Scientist: A tyrosine sits just past a run of isoleucine, proline and leucine on one strand of our target, a bacterial GRAM domain-containing protein. A nanobody is modelled against that surface.

The target sequence is: MIHLTHGEDILKEGVANLQKSVETVGGKLYLTNQRLVFRAHALNVQGGVTEIPLAQVCKLTKCWTKLFGVIPLYPNSLAISTHDNAVFRFVLFGRDSWRAAIAERIGTRA

The starting nanobody is: EVQLVESGGGLVQPGGSLRLSCAASGFTGIIIGSSWVRQAPGKGLEWIGRIDDRGNTNYNPSLESLVTISRDNSKNTLYLQMNSLRAEDTATYYCARLTISRDSSGGYSFEIVWGQGTTVTVSS

Modelled complex:
Amino acid sequence: MIHLTHGEDILKEGVANLQKSVETVGGKLYLTNQRLVFRAHALNVQGGVTEIPLAQVCKLTKCWTKLFGVIPLYPNSLAISTHDNAVFRFVLFGRDSWRAAIAERIGTRA
Amino acid sequence: EVQLVESGGGLVQPGGSLRLSCAASGFTGIIIGSSWVRQAPGKGLEWIGRIDDRGNTNYNPSLESLVTISRDNSKNTLYLQMNSLRAEDTATYYCARLTISRDSSGGYSFEIVWGQGTTVTVSS
Repeated sequence: MIHLTHGEDILKEGVANLQKSVETVGGKLYLTNQRLVFRAHALNVQGGVTEIPLAQVCKLTKCWTKLFGVIPLYPNSLAISTHDNAVFRFVLFGRDSWRAAIAERIGTRA
Repeated sequence: EVQLVESGGGLVQPGGSLRLSCAASGFTGIIIGSSWVRQAPGKGLEWIGRIDDRGNTNYNPSLESLVTISRDNSKNTLYLQMNSLRAEDTATYYCARLTISRDSSGGYSFEIVWGQGTTVTVSS
């Protein structure tokens, strides 16, 4: 569960892994009308939440899930690039549906 | 816990063929994608190919004519057929899989699992 601000609604949620370098963290990804929020399953309050404001999202790229960053396993990751050149890679069920939902909220088709 | 065990390695003469197997034990989740990779002595990892849960394959273009990946879903077993083997194919061969499983907290996670490898030596 994530804490919503006034006027914020959850539009989509699902199981995801956030890929950090060569490590992955399992959790849930939420799309709201304001942001993307990833909450890790781990019960660490300080390290378990990643937030991406929709206003910062500039690019949505489908990519492969890879072992050690080089061994392709399955084409089910979505890379979310932000204006400050950060890239967040999520392993997802139904990544096309996720990409479409996010693109709709940022006002462009990816 | 999920463990992957590769087998079928050994000594083989140049020009020979070999079939490697990768079996999963202790697995209770869903396998979505699998790859074979190899590491020759003193070299980095080289991707060989992959197969997904629908049977679709992709291969490293440099190896495509020499290898075939297949699976037997009823046994959770992945195979790598290698033909026309040469000394340069001497390596440790690993399989890796992307899976979905339930963790101890009751949530679902994607996991990447890989084995300890099986060694193939191509020598006369």

How do they meet?

Colleague: Every structure and outcome here is a prediction, with no binding measurements behind it. The nanobody's three CDR loops and several framework residues cover a largely hydrophobic surface, including the target's Ile71, Pro72, Leu73 and Tyr74. All mutations are in the binder, and each mutant is compared with the parent sequence, meaning the best design so far.

Scientist: What happens with S35F in CDR1 together with I100F in CDR3?

Colleague: The pair is computed to be unfavorable. In the parent sequence, Ser35 hydrogen-bonds to the backbone of target Pro72, and Ile100 rests against target Phe93. The mutant cannot be placed reliably. Phenylalanine lacks serine's hydroxyl and needs much more room, but this pair cannot tell us which mutation is responsible.

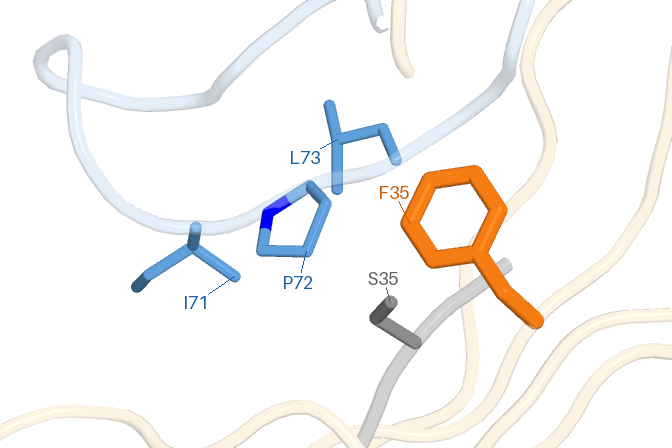
S35F is shown near target Ile71, Pro72 and Leu73, with the old side chain gray, the new one orange and the target's residues blue. The close-ups each come from a single predicted structure, whose polar contacts are dashed; a bond that most other predictions lack is treated as absent in the text.

Scientist: And S105V, in CDR3?

Colleague: That is computed to be neutral, so the parent sequence stays. Neither serine nor valine keeps a steady contact with the target, and the added hydrophobic surface presumably has nothing to cover.

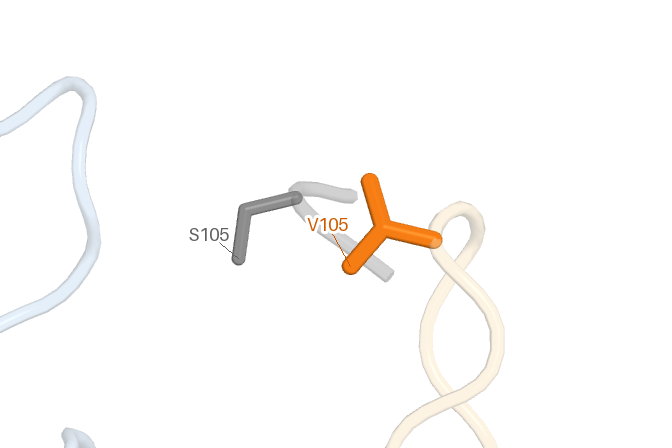
S105V is shown with the old binder laid onto the new pose and no target residue close enough to draw.

Scientist: What about L98D, in the same loop?

Colleague: It is computed to be strongly unfavorable. Binder Leu98 lies against target Thr65 and Leu73, whereas the aspartate mutant has no dependable placement. Burying a carboxylate there would probably mean stripping away its water with no opposite charge to compensate.

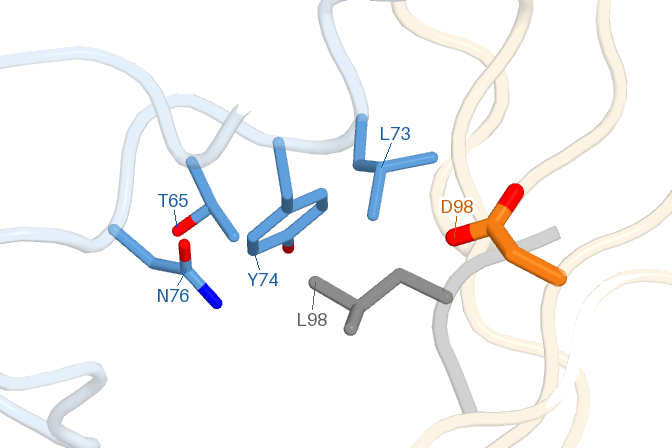
L98D is shown with target Thr65, Leu73, Tyr74 and Asn76.

Scientist: Suppose CDR3 takes both T99L and G107N.

Colleague: Together they are computed to be favorable, and both enter the parent sequence. Neither position holds a lasting contact with the target before or after, so contacts do not explain the gain. An effect on the loop's shape is possible, but neither mutation can be credited alone.

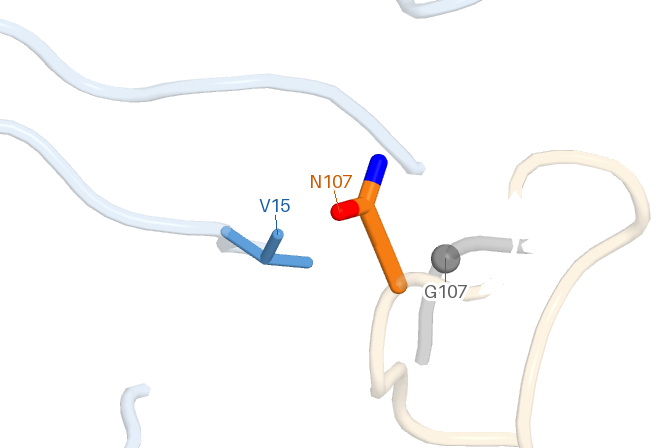
G107N is shown near target Val15, with the old binder laid onto the new pose.

Scientist: How does S35I fare in CDR1?

Colleague: This mutation is computed to be very unfavorable. Isoleucine cannot make serine's hydrogen bond to the backbone of target Pro72, and no trustworthy arrangement of the complex emerges. A branched hydrocarbon may both crowd that backbone and leave it without a polar partner.

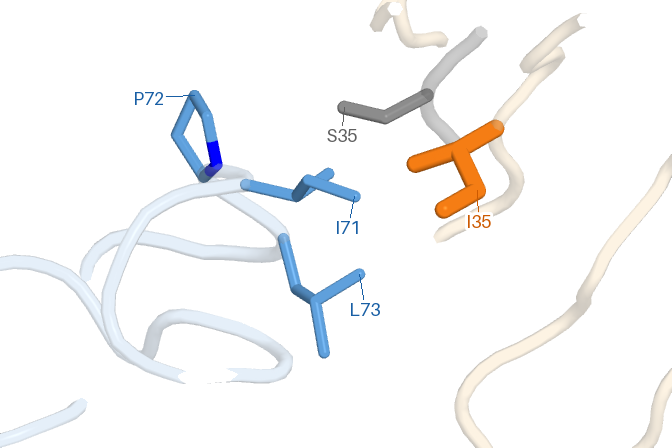
S35I is shown beside target Ile71, Pro72 and Leu73.

Scientist: And S35T at the same position?

Colleague: Threonine is computed to be unfavorable, though less so than isoleucine. It touches target Ile71 and Leu73, but the hydrogen bond to Pro72 is gone. Threonine still has a hydroxyl, so I infer that its extra methyl group interferes with the geometry the bond needs. Ser35 stays.

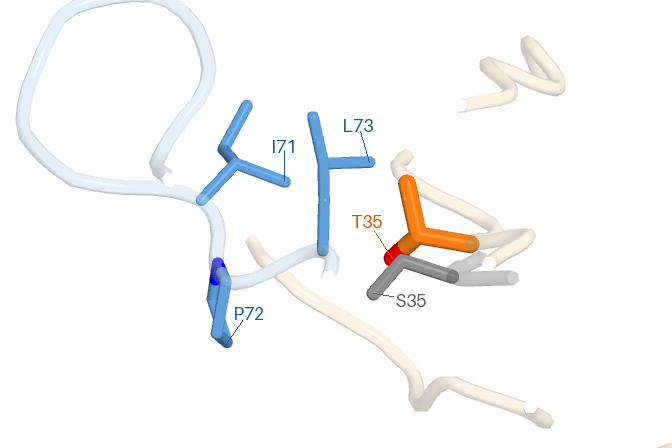
S35T is shown with target Ile71, Pro72 and Leu73.

Scientist: In CDR2, what does R50G do?

Colleague: Its effect is computed to be neutral, and it is not kept. Arg50 hydrogen-bonds to the backbone of target Leu73 in the starting design, but in the current parent sequence it only leans on target Trp64. Glycine gives up that contact at no evident cost, suggesting that it contributes little.

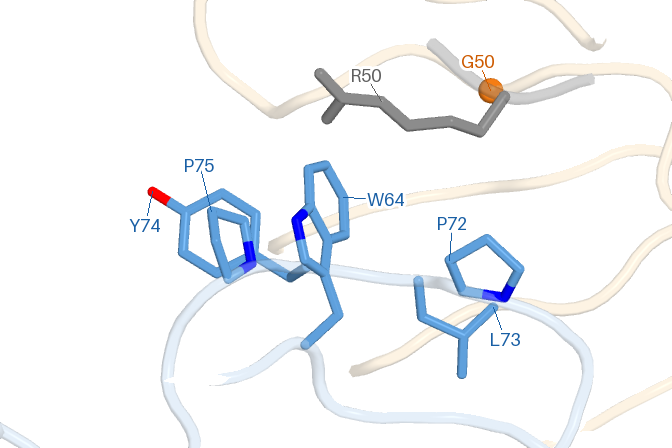
R50G is shown with target Trp64 and the stretch from Pro72 to Pro75.

Scientist: What comes of S109I in CDR3?

Colleague: It too is computed to be neutral. Serine grazes target Val15, while isoleucine brushes target Asn17 and His41. Trading one marginal contact for others seems to offer nothing, and the parent sequence keeps serine.

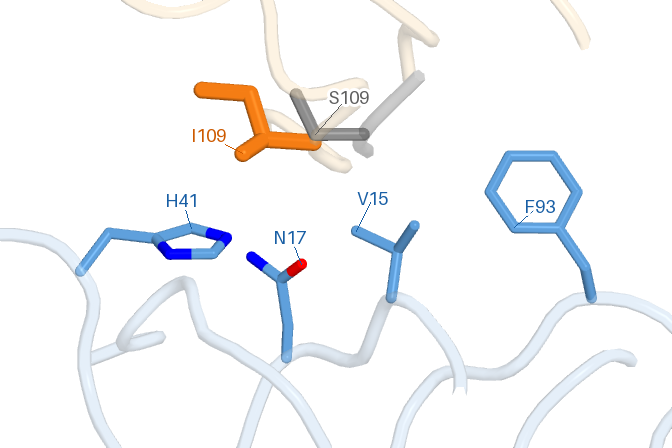
S109I is shown among target Val15, Asn17, His41 and Phe93.

Scientist: Take G33S in CDR1 with L98I in CDR3.

Colleague: That combination is computed to be strongly unfavorable. Gly33 only skims target Leu73 and Tyr74, whereas serine hydrogen-bonds to the Leu73 backbone and presses on Tyr74. Binder Leu45 also gains contact with target Ile71. At position 98, isoleucine keeps target Thr65 and Leu73 but loses Tyr74, which leucine reaches in the parent sequence. Crowding at 33 or the altered branching at 98 could be at fault. Added contacts alone do not make a better design.

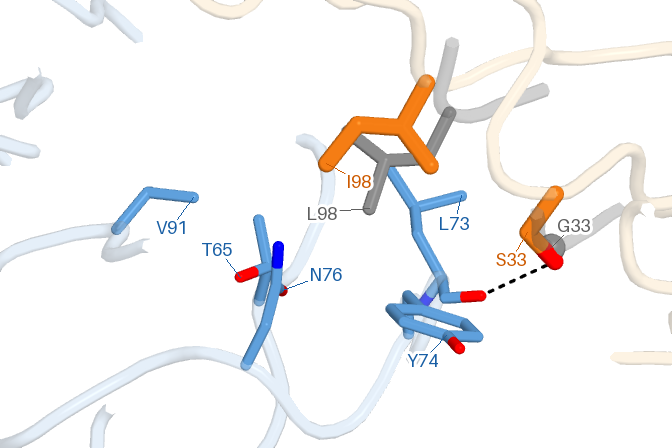
G33S and L98I are shown with target Thr65, Leu73, Tyr74, Asn76 and Val91.

Scientist: What about G33L alone?

Colleague: Leucine there is computed to be highly unfavorable. Glycine's light contact with target Leu73 and Tyr74 gives way to a complex that cannot be modelled with confidence. The binder's backbone may run so close to that strand that there is little space for a side chain.

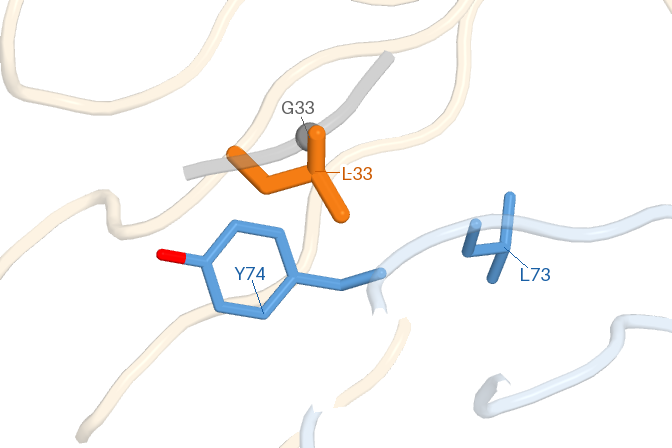
G33L is shown next to target Leu73 and Tyr74.

Scientist: And S34E in CDR1 combined with L98V in CDR3?

Colleague: These are computed to be strongly unfavorable as a pair. In the parent sequence, Ser34 just reaches target Leu73, and Leu98 covers target Thr65, Leu73 and Tyr74. The mutant's placement is uncertain. Glutamate brings charge near a hydrophobic patch and valine has a shorter reach, so either or both could be harmful.

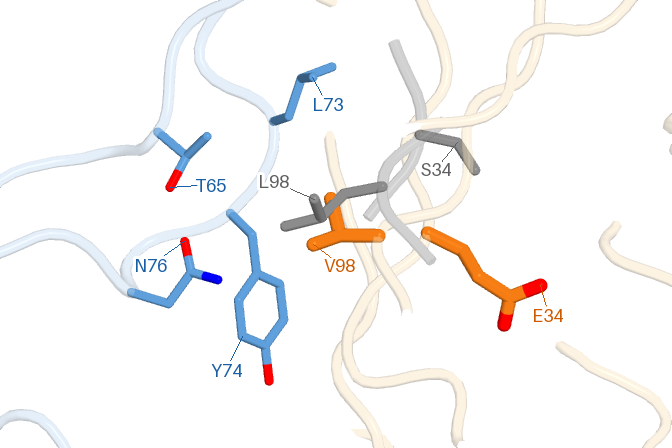
S34E and L98V are shown with target Thr65, Leu73, Tyr74 and Asn76.

Scientist: How do R50I and D53Y behave together in CDR2?

Colleague: They are computed to be neutral, and neither is carried forward. Isoleucine meets target Trp64 as arginine does, and tyrosine lies against target Tyr74, which aspartate hardly reaches. That fuller contact brings no net benefit, so these positions appear fairly tolerant.

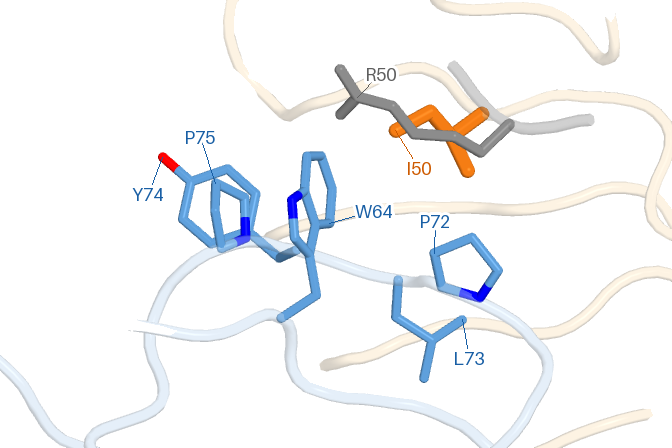
R50I is shown with target Trp64, Pro72, Leu73, Tyr74 and Pro75.

Scientist: What does I112R do, near the end of CDR3?

Colleague: Arginine is computed to be very unfavorable. Ile112 nestles against target Leu67 and Leu73. In the mutant the binder shifts, arginine only grazes the target's terminal Ala110, and framework Leu45 loses target Phe68. A long, charged side chain probably cannot settle against those leucines.

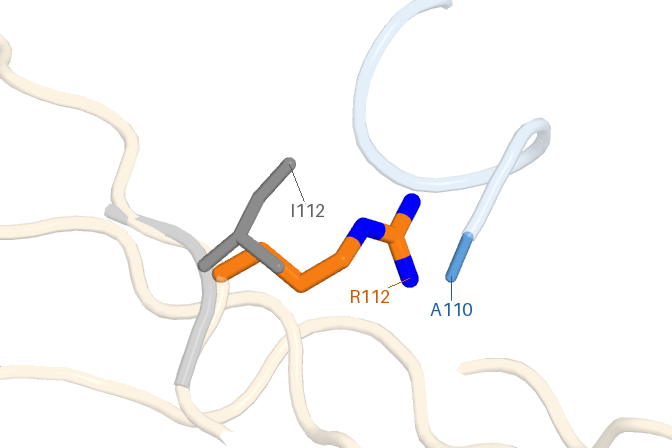
I112R is shown near target Ala110, with the old binder laid onto the new pose.

Scientist: And nearby in the binder, F110S?

Colleague: That mutation is computed to be strongly unfavorable. Binder Phe110 sets its ring against target Val91, Leu92 and Phe93, while its backbone hydrogen-bonds to target Asn17. Serine keeps that bond and adds another to Asn17, but loses the ring's contacts. The polar gain apparently cannot replace the buried hydrophobic surface.

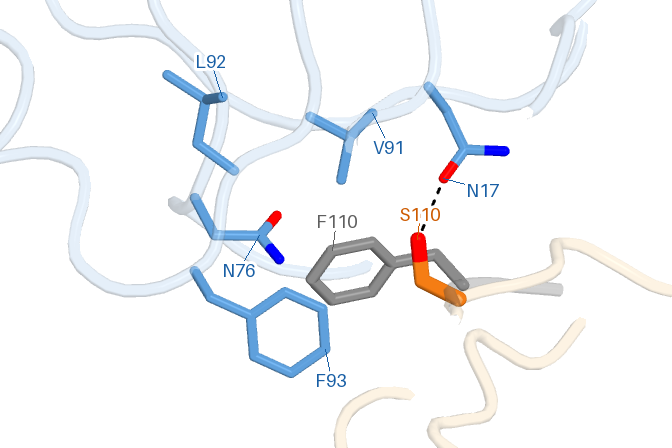
F110S is shown with target Asn17, Asn76, Val91, Leu92 and Phe93.

Scientist: Back in CDR1, what about I32L?

Colleague: The swap is computed to be favorable, and Leu32 joins the parent sequence. Both isomers contact target Tyr74, and the differences appear in CDR2. Binder Arg50 regains its hydrogen bond to the backbone of target Leu73, and binder Asp53 now rests against Tyr74 and hydrogen-bonds to it. Leucine's shape may let the neighboring loop sit more snugly.

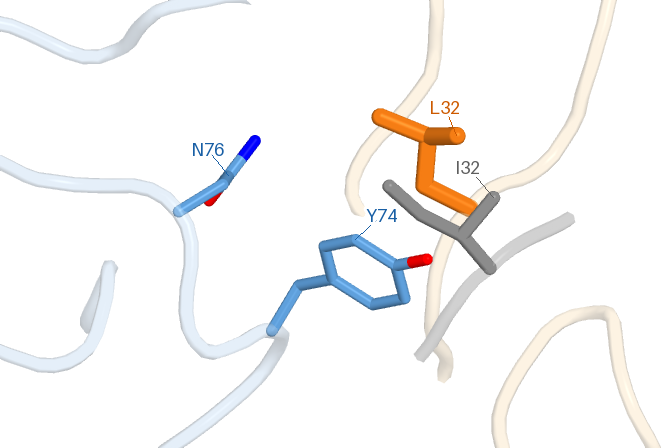
I32L is shown beside target Tyr74 and Asn76.

Scientist: On that background, what does L98G do in CDR3?

Colleague: Glycine is computed to be highly unfavorable. Leucine's contacts with target Thr65, Leu73 and Tyr74 dwindle to a faint touch on Leu73. Elsewhere, binder Arg50 picks up target Pro72, binder Asn107 moves from target His41 to Val15, and binder Phe110 trades packing against target Asn17 and Leu92 for Thr65. This looks like an interface rearranging around a cavity.

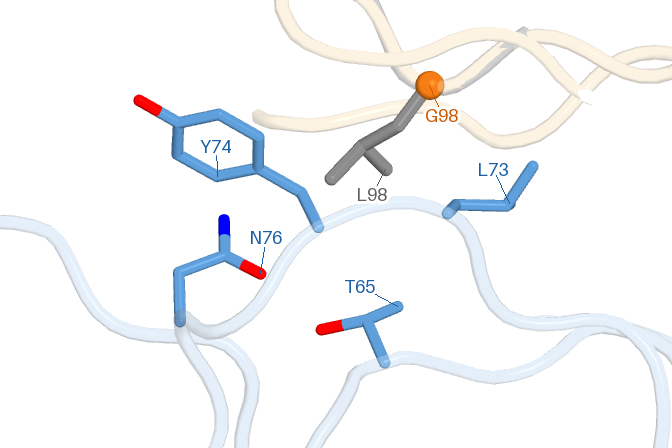
L98G is shown with target Thr65, Leu73, Tyr74 and Asn76.

Scientist: And R97Y, one position earlier?

Colleague: It is computed to be unfavorable, so arginine stays. Either side chain makes only glancing contact with target Leu73, but the mutant loses the hydrogen bond from binder Arg50 to that residue's backbone. Arg97 may help indirectly, by supporting the arrangement of the loops.

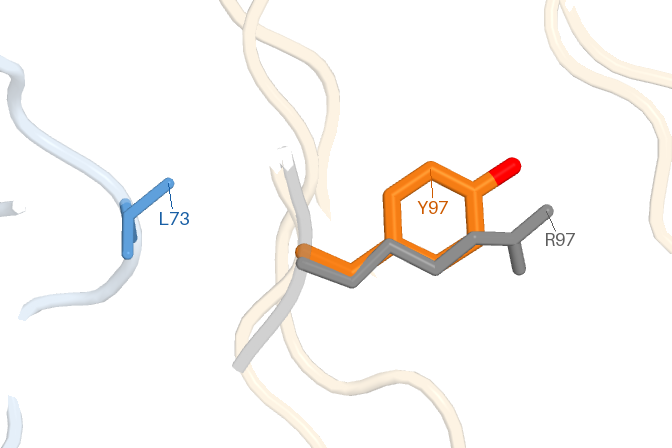
R97Y is shown near target Leu73.

Scientist: What about I100Y, also in CDR3?

Colleague: Tyrosine is computed to be favorable and is kept. It preserves isoleucine's contact with target Phe93 and extends to target Val15, while binder Leu32 also gains Phe93. The larger ring plausibly spans more of this hydrophobic patch. Phenylalanine appears here only alongside S35F, so we cannot tell whether the hydroxyl matters.

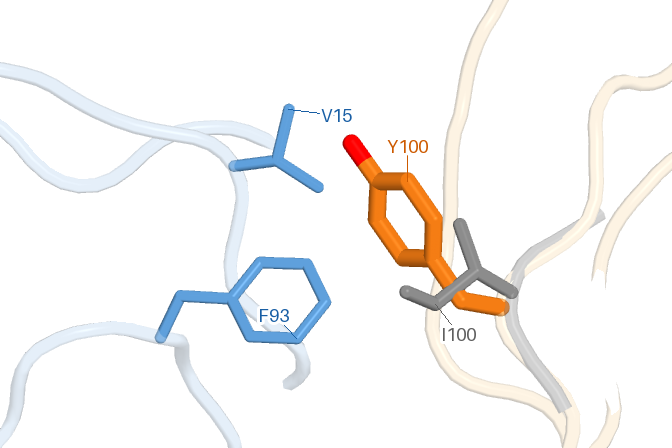
I100Y is shown with target Val15 and Phe93.

Scientist: Which design comes out best overall?

Colleague: The one carrying I32L, T99L, I100Y and G107N. Together they are computed to be strongly favorable relative to the start, and the interface is predicted with confidence.

Its sequence is: EVQLVESGGGLVQPGGSLRLSCAASGFTGIILGSSWVRQAPGKGLEWIGRIDDRGNTNYNPSLESLVTISRDNSKNTLYLQMNSLRAEDTATYYCARLLYSRDSSGNYSFEIVWGQGTTVTVSS

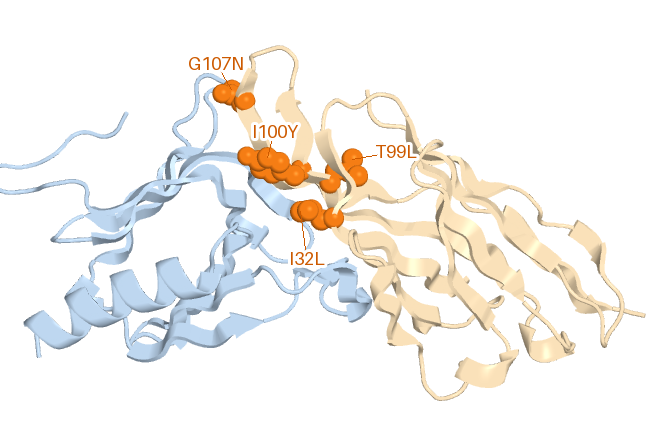
The whole final complex is shown with the target pale blue, the binder pale orange and the side chains that differ from the start as orange spheres.

Scientist: So what does this target want from a binder?

Colleague: The predictions favor a hydrophobic core supplied by CDR3: leucine at 98 against target Thr65, Leu73 and Tyr74, phenylalanine at 110 against target Val91 through Phe93, and isoleucine at 112 against target Leu67 and Leu73. Leucine at 32 and tyrosine at 100 extend that cover across target Tyr74, Phe93 and Val15. Framework Val37, Leu45, Trp47 and Trp114 add hydrophobic contacts, though no mutant tests them, and Leu99 and Asn107 are supported only as a pair.

Along the target's strand, the predictions favor small binder residues: glycine at 33, and serine at 35 for its hydrogen bond to the Pro72 backbone. They prefer arginine to tyrosine at 97, while positions 50, 53, 105 and 109 tolerate the substitutions examined. They argue against adding bulk at 33 or 35, shrinking 98 or 110, and placing a charge at 98 or 112.